Student: The target is human dynein light chain Tctex-type 1, a small subunit of the cytoplasmic dynein motor. The site spans a helical face, nearby loops and the end of the chain. The binder is an antibody Fv, numbered sequentially along each chain.

Target: MEDYQAAEETAFVVDEVSNIVKEAIESAIGGNAYQHSKVNQWTTNVVEQTLSQLTKLGKPFKYIVTCVIMQKNGAGLHTASSCFWDSSTDGSCTVRWENKTMYCIVSAFGLSI

Starting design: VH: QVQLQESGPGLVKPSETLSLTCTVSGFSVSSYYLHWVRQAPGKGLEWLGVITVKGRTFYNTPFTSRLTISVDTSKNQFSLKLSSVTAADTAVYYCAREKGQYLDHWGQGTLVTVSS VL: EIVLTQSPDFQSVTPKEKVTITCRASQSIIDLLHWYQQKPDQSPKLLIKHGSELGSGIPSRFSGSGSGTDFTLTINSLEAEDAATYYCQQGYDLSFTFGQGTKLEIK

A model of the two together, with the target as the first chain:
Amino acid sequence: MEDYQAAEETAFVVDEVSNIVKEAIESAIGGNAYQHSKVNQWTTNVVEQTLSQLTKLGKPFKYIVTCVIMQKNGAGLHTASSCFWDSSTDGSCTVRWENKTMYCIVSAFGLSI
Amino acid sequence: QVQLQESGPGLVKPSETLSLTCTVSGFSVSSYYLHWVRQAPGKGLEWLGVITVKGRTFYNTPFTSRLTISVDTSKNQFSLKLSSVTAADTAVYYCAREKGQYLDHWGQGTLVTVSS
Amino acid sequence: EIVLTQSPDFQSVTPKEKVTITCRASQSIIDLLHWYQQKPDQSPKLLIKHGSELGSGIPSRFSGSGSGTDFTLTINSLEAEDAATYYCQQGYDLSFTFGQGTKLEIK
């Protein structure tokens, strides 16, 4: 067995996941101002694009992806997440993206089952 | 190089238990989801079940009462047991490795005939 | 259970022709649809993954398209060695399902 290659090939790599999420956000909403009529479709697009790209990594994870888009209006926004799971194999990544008119917060969780 | 190979008796009597072993090389059985798929003569592929990296098993609904999939990490093998077989269980049995949601490597298959 | 329905069940084809096989899922599976080729007396072989990505070593005459519920496998210029049975498989659910298969024969 080539343990080093298998471990890297099957591990949750935060930087890799973060880049996938950032690209999904930019593809779905980059260049747009907040539009209430489109935000439901935008959140779906971000989640589905993220899930598709994560599965293409070919790793033995089940993924959970959440996406929150919030119009900037001077109010604060804070989010947190927590899991009781296997810390030796599982991972998570949260990307906080914004432009002039909105926030987009995406969390991705990789669970080895 | 990744390889999977099924082994076990080619003939099993009705009502007995079909038992197969998949021996793998080029990867660890503990690092990938591992599947059994069968194909009755002249028929399509039928998914039987999977064992996950944490050892959890999920079986196709018709087989939940008769099927057991298990892993032996010390031998780098995983196995299938199907109890109470009938002629309808005559098929070629394949073991296969999942890479993320598809089966990237398959064994050569082994024919198991259920006959008196 | 996610049901995959292939069409046609059987097709007799002439070499050099373009062949199209479809797979319809009973619910959206995004692009988590894969295609396998099985030649007589052989194991299935991965052909297309993620709806459209070629498997390792697969000739470019094979292509896949689609997402959601409707997927297509295309062979752009059929060769004699492409006589086989083709299966789609969904990986959206942990419990995999296969389509019923499409058998291609050479006229």

How are the mutations judged?

Tutor: Structures and effects on binding are all computed predictions, not measurements. Each candidate is compared with the working design, the best one so far.

Student: Light His50 rests against target Lys56. What does His50→Lys do?

Tutor: Predicted affinity holds steady, so histidine stays. The lysine keeps that contact and hydrogen-bonds to target Thr55 and the Ser52 backbone, but light Asp31 loses its salt bridge to target Lys56. Gain and loss may cancel.

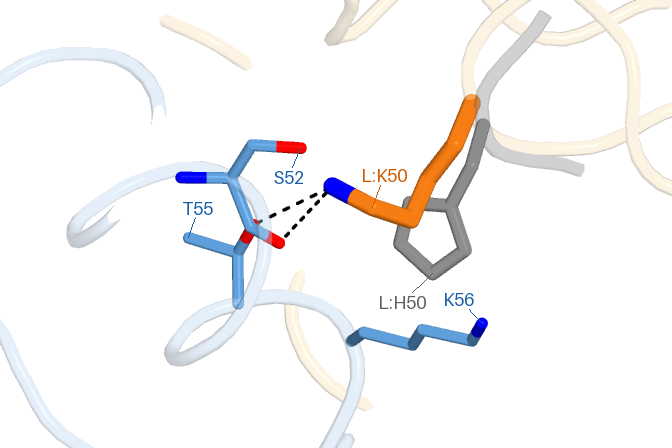
Light His50→Lys, with the old side chain in gray, the new in orange, and target Ser52, Thr55 and Lys56 in blue. Each close-up shows one of several predicted models, with close polar atoms joined by dashes; a bond that most other predictions lack is treated as absent in the text.

Student: Heavy Lys99 pairs with target Glu9 and touches Gly58, heavy Gly100 grazes target Gly58 and Lys59, and light Leu32 meets target Thr55. What about heavy Lys99→Tyr and Gly100→Tyr with light Leu32→Val?

Tutor: That candidate ranks far lower, and its placement on the target is uncertain. Two adjacent rings may crowd heavy CDR-H3, though no single mutation can be blamed.

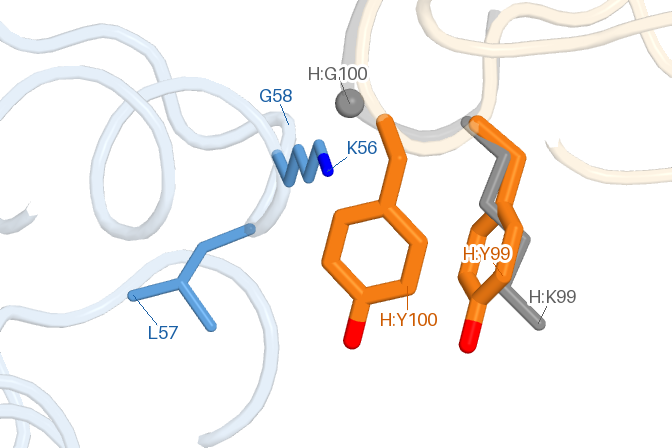
Heavy Lys99→Tyr and Gly100→Tyr near target Lys56, Leu57 and Gly58, with the old binder overlaid on the new pose.

Student: Heavy Thr52 touches target Ile113 and hydrogen-bonds to its backbone, while light Leu94 lies against target Lys62. How do heavy Thr52→Lys and light Leu94→Gln fare?

Tutor: Computed binding goes down. There is no reliable pose to interpret, but a long lysine may fit poorly against the target's last residue.

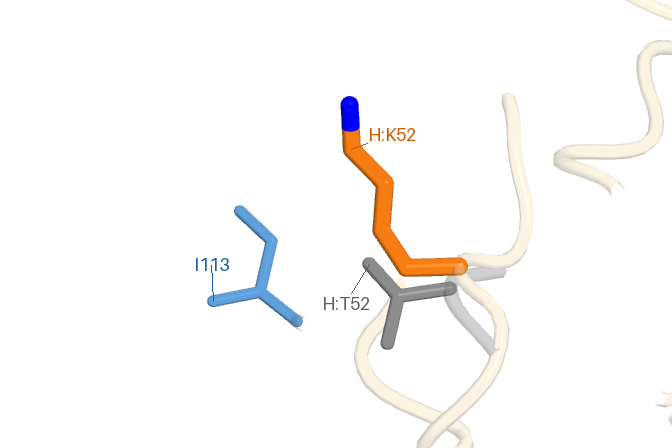
Heavy Thr52→Lys beside target Ile113.

Student: And heavy Lys99→Asn alone, where the lysine reaches target Glu9 and Gly58?

Tutor: It ranks about level and is not kept. Asparagine only brushes Gly58 and has no salt bridge to Glu9, which suggests that this bridge contributes little.

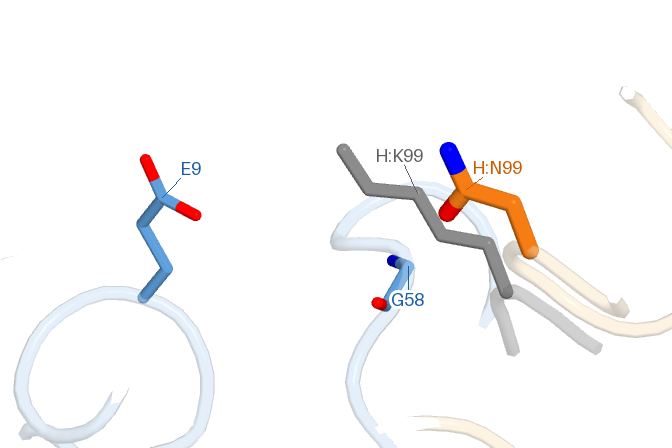
Heavy Lys99→Asn with target Glu9 and Gly58.

Student: Heavy Lys54 forms a salt bridge with target Asp86 and hydrogen bonds with Thr89 and the backbones of Ser112 and Ile113. What happens with Lys54→Ser?

Tutor: Computed binding hardly moves, and lysine stays. Serine retains only a hydrogen bond to the Ile113 backbone, while light Ile30 picks up target Leu51. The contacts don't explain why so much can be lost so cheaply.

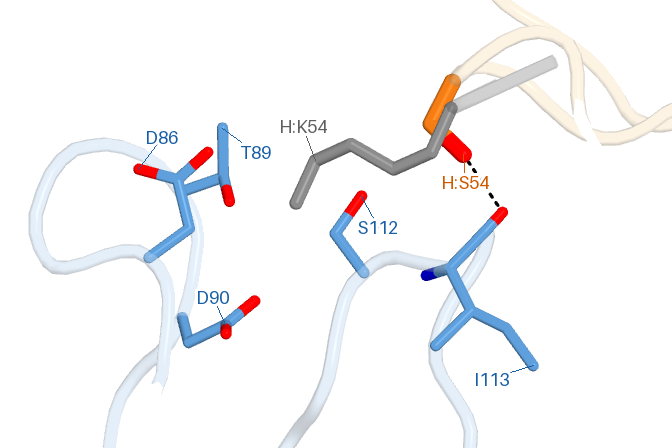
Heavy Lys54→Ser among target Asp86, Thr89, Ser112 and Ile113.

Student: Heavy Val53 sits on target Pro60, and heavy Gln101 on target Thr55. What of Val53→Pro with Gln101→Lys?

Tutor: Predicted affinity is essentially unchanged, so neither is adopted. Both new residues keep the old partners. Heavy Phe58 gains contact with target Ile113, perhaps offsetting a looser fit at heavy Lys54.

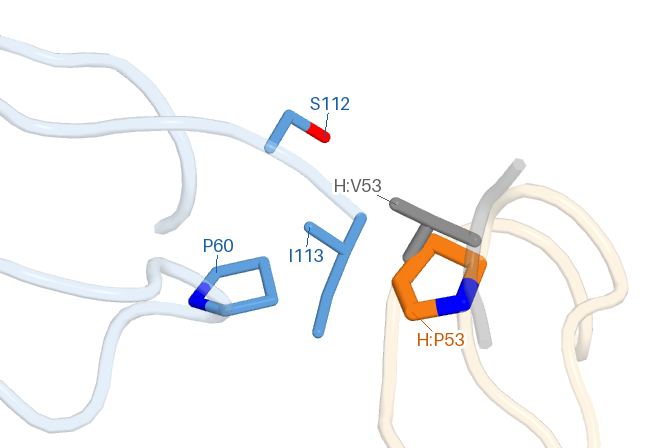
Heavy Val53→Pro near target Pro60, Ser112 and Ile113.

Student: Suppose heavy Val53→Pro comes with heavy Thr52→Ser and Gln101→Glu, at the positions touching target Pro60, Ile113 and Thr55 respectively?

Tutor: This ranks higher and becomes the working design. Serine keeps the backbone hydrogen bond, and proline makes only faint contact. Heavy Glu101 still touches target Thr55, and both it and heavy Glu98 now form salt bridges with target Lys62. Pairing that positive charge is a plausible reason, although the three mutations share the credit.

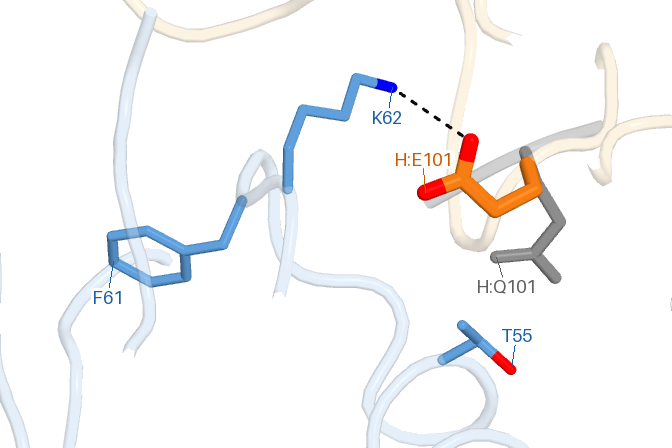
Heavy Gln101→Glu with target Thr55, Phe61 and Lys62.

Student: Heavy Tyr33 now lies against target Pro60, Lys62 and Ile113, hydrogen-bonding to the Ile113 backbone. Light Tyr92 has no lasting contact. What do heavy Tyr33→Phe and light Tyr92→Arg do?

Tutor: They are expected to enhance affinity, and both carry forward. Phenylalanine keeps the packing without the hydrogen bond, and arginine just grazes target Leu51. Heavy Phe58 and light Leu94 gain contact with target Ile113, so better nonpolar packing there may be responsible. Neither mutation is tested alone.

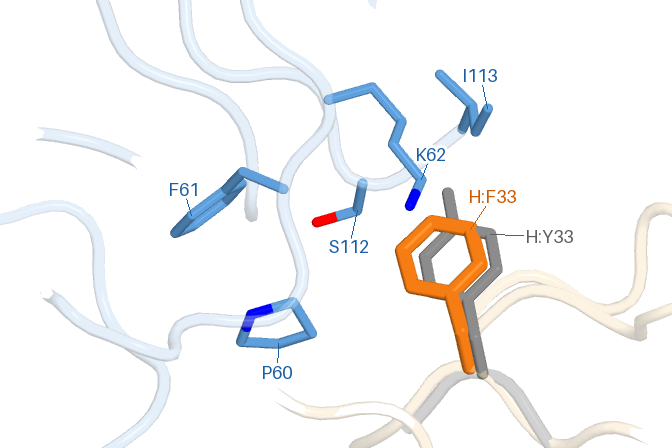
Heavy Tyr33→Phe beside target Pro60, Lys62 and Ile113.

Student: Heavy Ser30 has no regular partner, heavy Arg56 touches target Ile113, and heavy Lys99 touches target Gly58. How about Ser30→Thr, Arg56→Asn and Lys99→Arg?

Tutor: The ranking is much the same, so the working design stands. Threonine remains idle, asparagine hydrogen-bonds to the Ile113 backbone, and arginine pairs with target Glu9 and bonds to the Gly58 backbone. Such polar contacts may only repay the cost of shedding water.

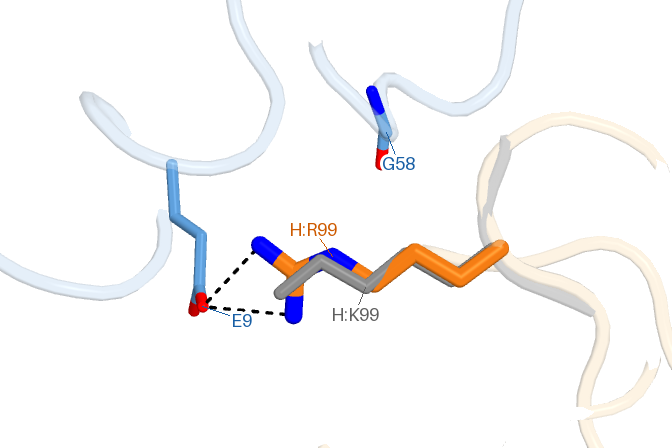
Heavy Lys99→Arg with target Glu9 and Gly58.

Student: Next come heavy Phe33→Tyr, Lys54→Arg and Glu101→Arg. On the target, the ring covers Pro60, Lys62 and Ile113, the lysine engages Asp86, Thr89 and the chain's end, and the glutamate meets Thr55 and Lys62. What follows?

Tutor: Predicted affinity falls sharply. The pose shifts, leaving tyrosine with only Pro60. Heavy Arg54 hydrogen-bonds to target Ser112 but misses Asp86, and heavy Arg101 keeps only target Thr55. Both salt bridges to target Lys62 vanish, which probably contributes.

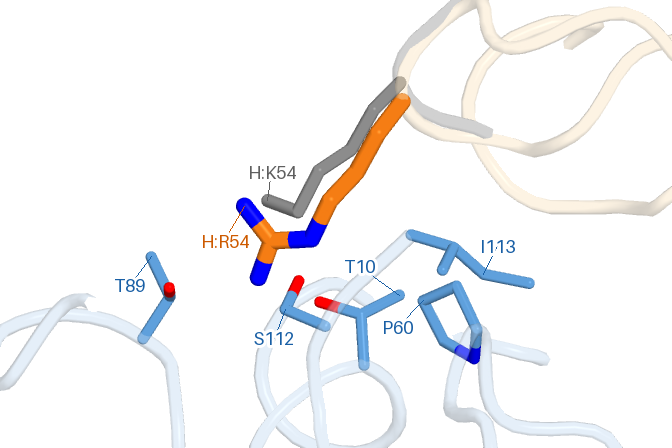
Heavy Lys54→Arg near target Pro60, Thr89, Ser112 and Ile113, with the old binder overlaid on the new pose.

Student: Heavy Ser52 hydrogen-bonds to target Ile113, and light Ile30 leans on target Glu48 and Leu51. What about heavy Ser52→Trp with light Ile30→Asn?

Tutor: The pair is predicted to diminish binding greatly, and no dependable arrangement emerges. Tryptophan may be too large for the space beside Ile113, though the light-chain mutation could also matter.

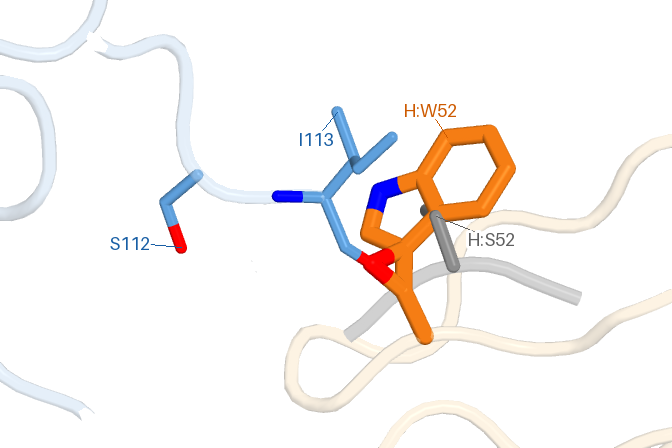
Heavy Ser52→Trp beside target Ser112 and Ile113.

Student: Heavy Glu98 has a salt bridge to target Lys62. What does Glu98→Leu do?

Tutor: Computed binding goes down steeply. Leucine finds no stable partner, the binder shifts, and target Lys62 loses heavy Phe33 and ends up near the like charge of heavy Arg56. As a lone mutation, this is good evidence that the glutamate helps anchor the modelled pose.

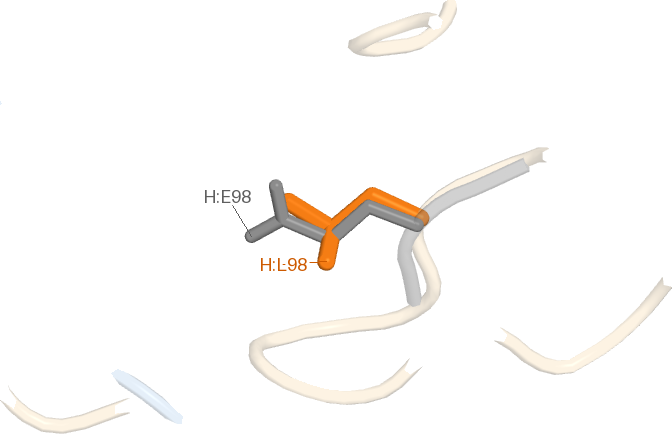
Heavy Glu98→Leu, with the old binder overlaid on the new pose and no target residue near enough to draw.

Student: Heavy Glu101 also pairs with target Lys62, besides touching Thr55. And Glu101→Asp?

Tutor: Predicted affinity rises, and aspartate joins the working design. It keeps the Thr55 contact but loses the salt bridge, so the contacts don't account for the gain. Possibly a shorter, less flexible acid keeps useful negative charge nearby at less cost.

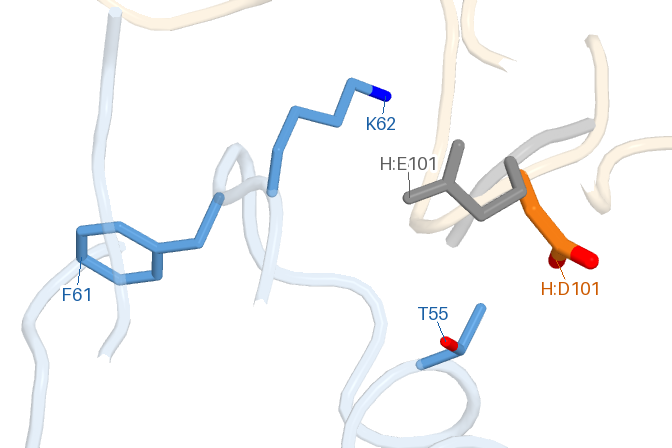
Heavy Glu101→Asp with target Thr55, Phe61 and Lys62.

Student: In the light chain, Ile30 touches target Glu48, His50 touches target Lys56, and Leu94 touches target Lys62 and Ile113. How do Ile30→His, His50→Tyr and Leu94→Met fare?

Tutor: They rank far lower, without a trustworthy pose. Reshaping several packing sites at once may spoil the light chain's fit, but the effects can't be separated.

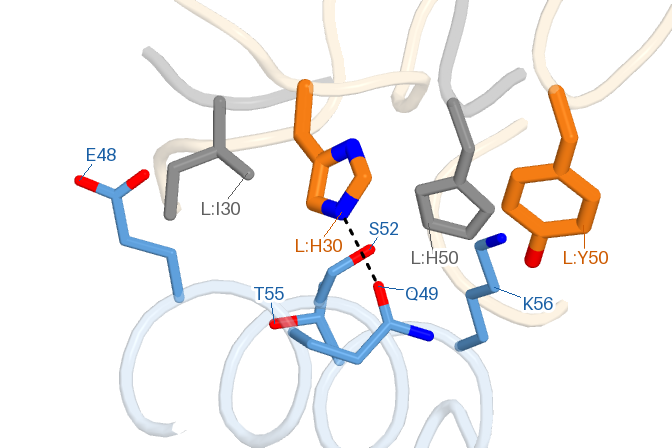
Light Ile30→His and His50→Tyr near target Glu48, Ser52, Thr55 and Lys56.

Student: Heavy Pro53 skims target Pro60 and Ser112, heavy Lys54 pairs with target Asp86, and light Glu53 with target Lys56. What of heavy Pro53→Asn and Lys54→Asn plus light Glu53→Tyr?

Tutor: Together they are expected to reduce affinity substantially. Both asparagines hydrogen-bond to Ser112, but tyrosine scarcely reaches Lys56. The salt bridges those positions made are gone, as is the one from heavy Glu98 to target Lys62. The new hydrogen bonds apparently cannot compensate.

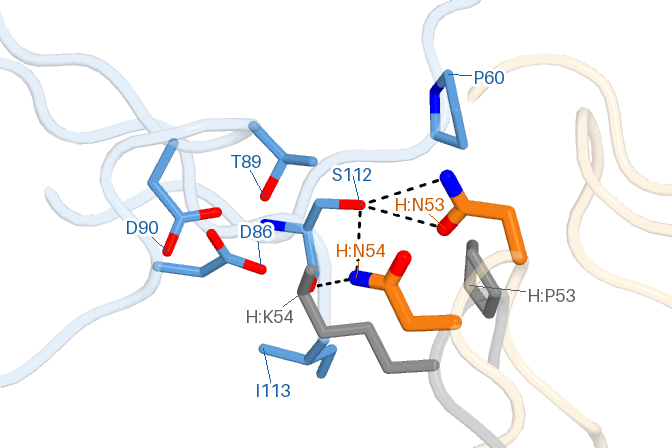
Heavy Pro53→Asn and Lys54→Asn among target Pro60, Asp86, Thr89 and Ser112.

Student: Consider heavy Phe33→Tyr, Lys54→Ser and Lys99→Glu. The first position covers target Pro60, Lys62 and Ile113, the second reaches target Asp86, Thr89 and the chain's end, and the third touches target Gly58. What is the result?

Tutor: A large fall in predicted affinity. Tyrosine regains its hydrogen bond to Ile113 and glutamate still touches Gly58, but serine makes little contact, and light Glu53 loses its bridge to target Lys56. Since that serine is tolerated in the starting design, the cause may be the combination, or an acid placed near the target's acidic N-terminal stretch.

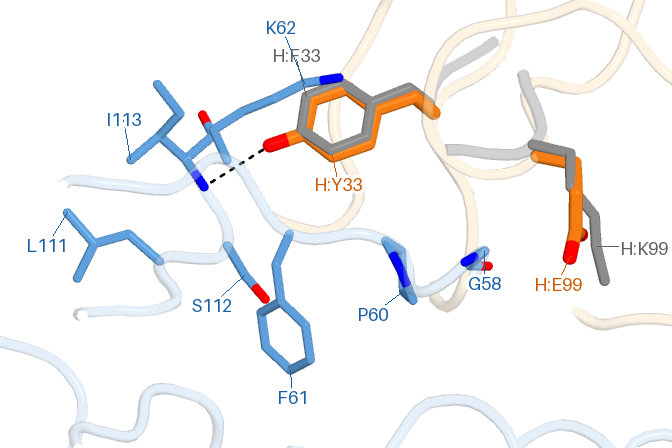
Heavy Phe33→Tyr and Lys99→Glu with target Gly58, Pro60, Lys62 and Ile113.

Student: With heavy Ser52 bonded to target Ile113 and light Ile30 against target Glu48, what do heavy Ser52→His and light Ile30→Arg give?

Tutor: A candidate that ranks much lower and cannot be placed with confidence. Crowding beside Ile113 would again fit, though the arginine may share the blame.

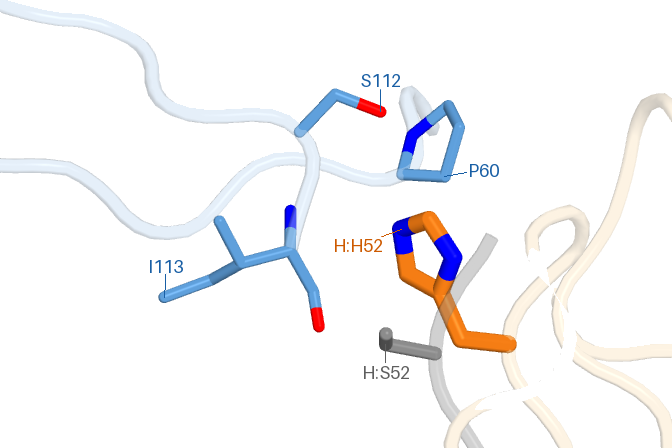
Heavy Ser52→His near target Pro60, Ser112 and Ile113.

Student: Heavy Arg56 only brushes target Ile113, light Ile30 meets target Glu48, and light Asp31 bonds to target Ser52 and Lys56. What about heavy Arg56→Trp with light Ile30→Lys and Asp31→Tyr?

Tutor: Computed binding drops a long way, and the pose is unreliable. Replacing an acid and adding a lysine near target Lys56 could spoil the charge match, and the new rings may not fit.

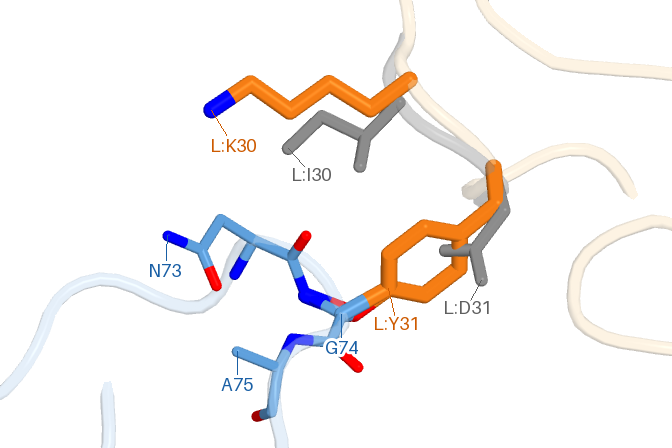
Light Ile30→Lys and Asp31→Tyr with target Asn73, Gly74 and Ala75, the old binder overlaid on the new pose.

Student: Which design is best overall?

Tutor: The one carrying heavy Tyr33→Phe, Thr52→Ser, Val53→Pro and Gln101→Asp, with light Tyr92→Arg. It ranks far higher than the start, and its predicted interface is moderately confident.

Final design: VH: QVQLQESGPGLVKPSETLSLTCTVSGFSVSSYFLHWVRQAPGKGLEWLGVISPKGRTFYNTPFTSRLTISVDTSKNQFSLKLSSVTAADTAVYYCAREKGDYLDHWGQGTLVTVSS VL: EIVLTQSPDFQSVTPKEKVTITCRASQSIIDLLHWYQQKPDQSPKLLIKHGSELGSGIPSRFSGSGSGTDFTLTINSLEAEDAATYYCQQGRDLSFTFGQGTKLEIK

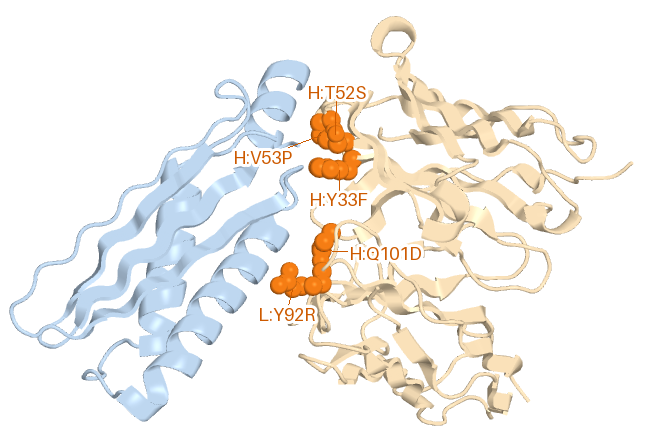
The whole final complex, with the target pale blue, the binder pale orange and the side chains that differ from the start as orange spheres.

Student: So what does this target want from a binder?

Tutor: The predictions favor acids near its lysines. The clearest case is heavy Glu98 opposite target Lys62, with the short acid aspartate preferred at heavy 101. Light Asp31 and Glu53 pair with target Lys56, though neither is tested alone.

They also favor nonpolar packing around target Pro60, Lys62 and Ile113, supplied by heavy Phe33 and Phe58 and light Leu94, and a small hydroxyl side chain at heavy 52 to bond with the Ile113 backbone. Heavy Lys54 reaches target Asp86, but its importance seems to depend on context. Heavy 99 tolerates lysine, asparagine or arginine.

The predictions argue against swapping heavy Glu98 for a nonpolar residue. Less certainly, because the mutations come in groups, they disfavor bulk at heavy 52, paired rings at heavy 99 and 100, polar or charged replacements for light Ile30, and giving up several salt bridges at once.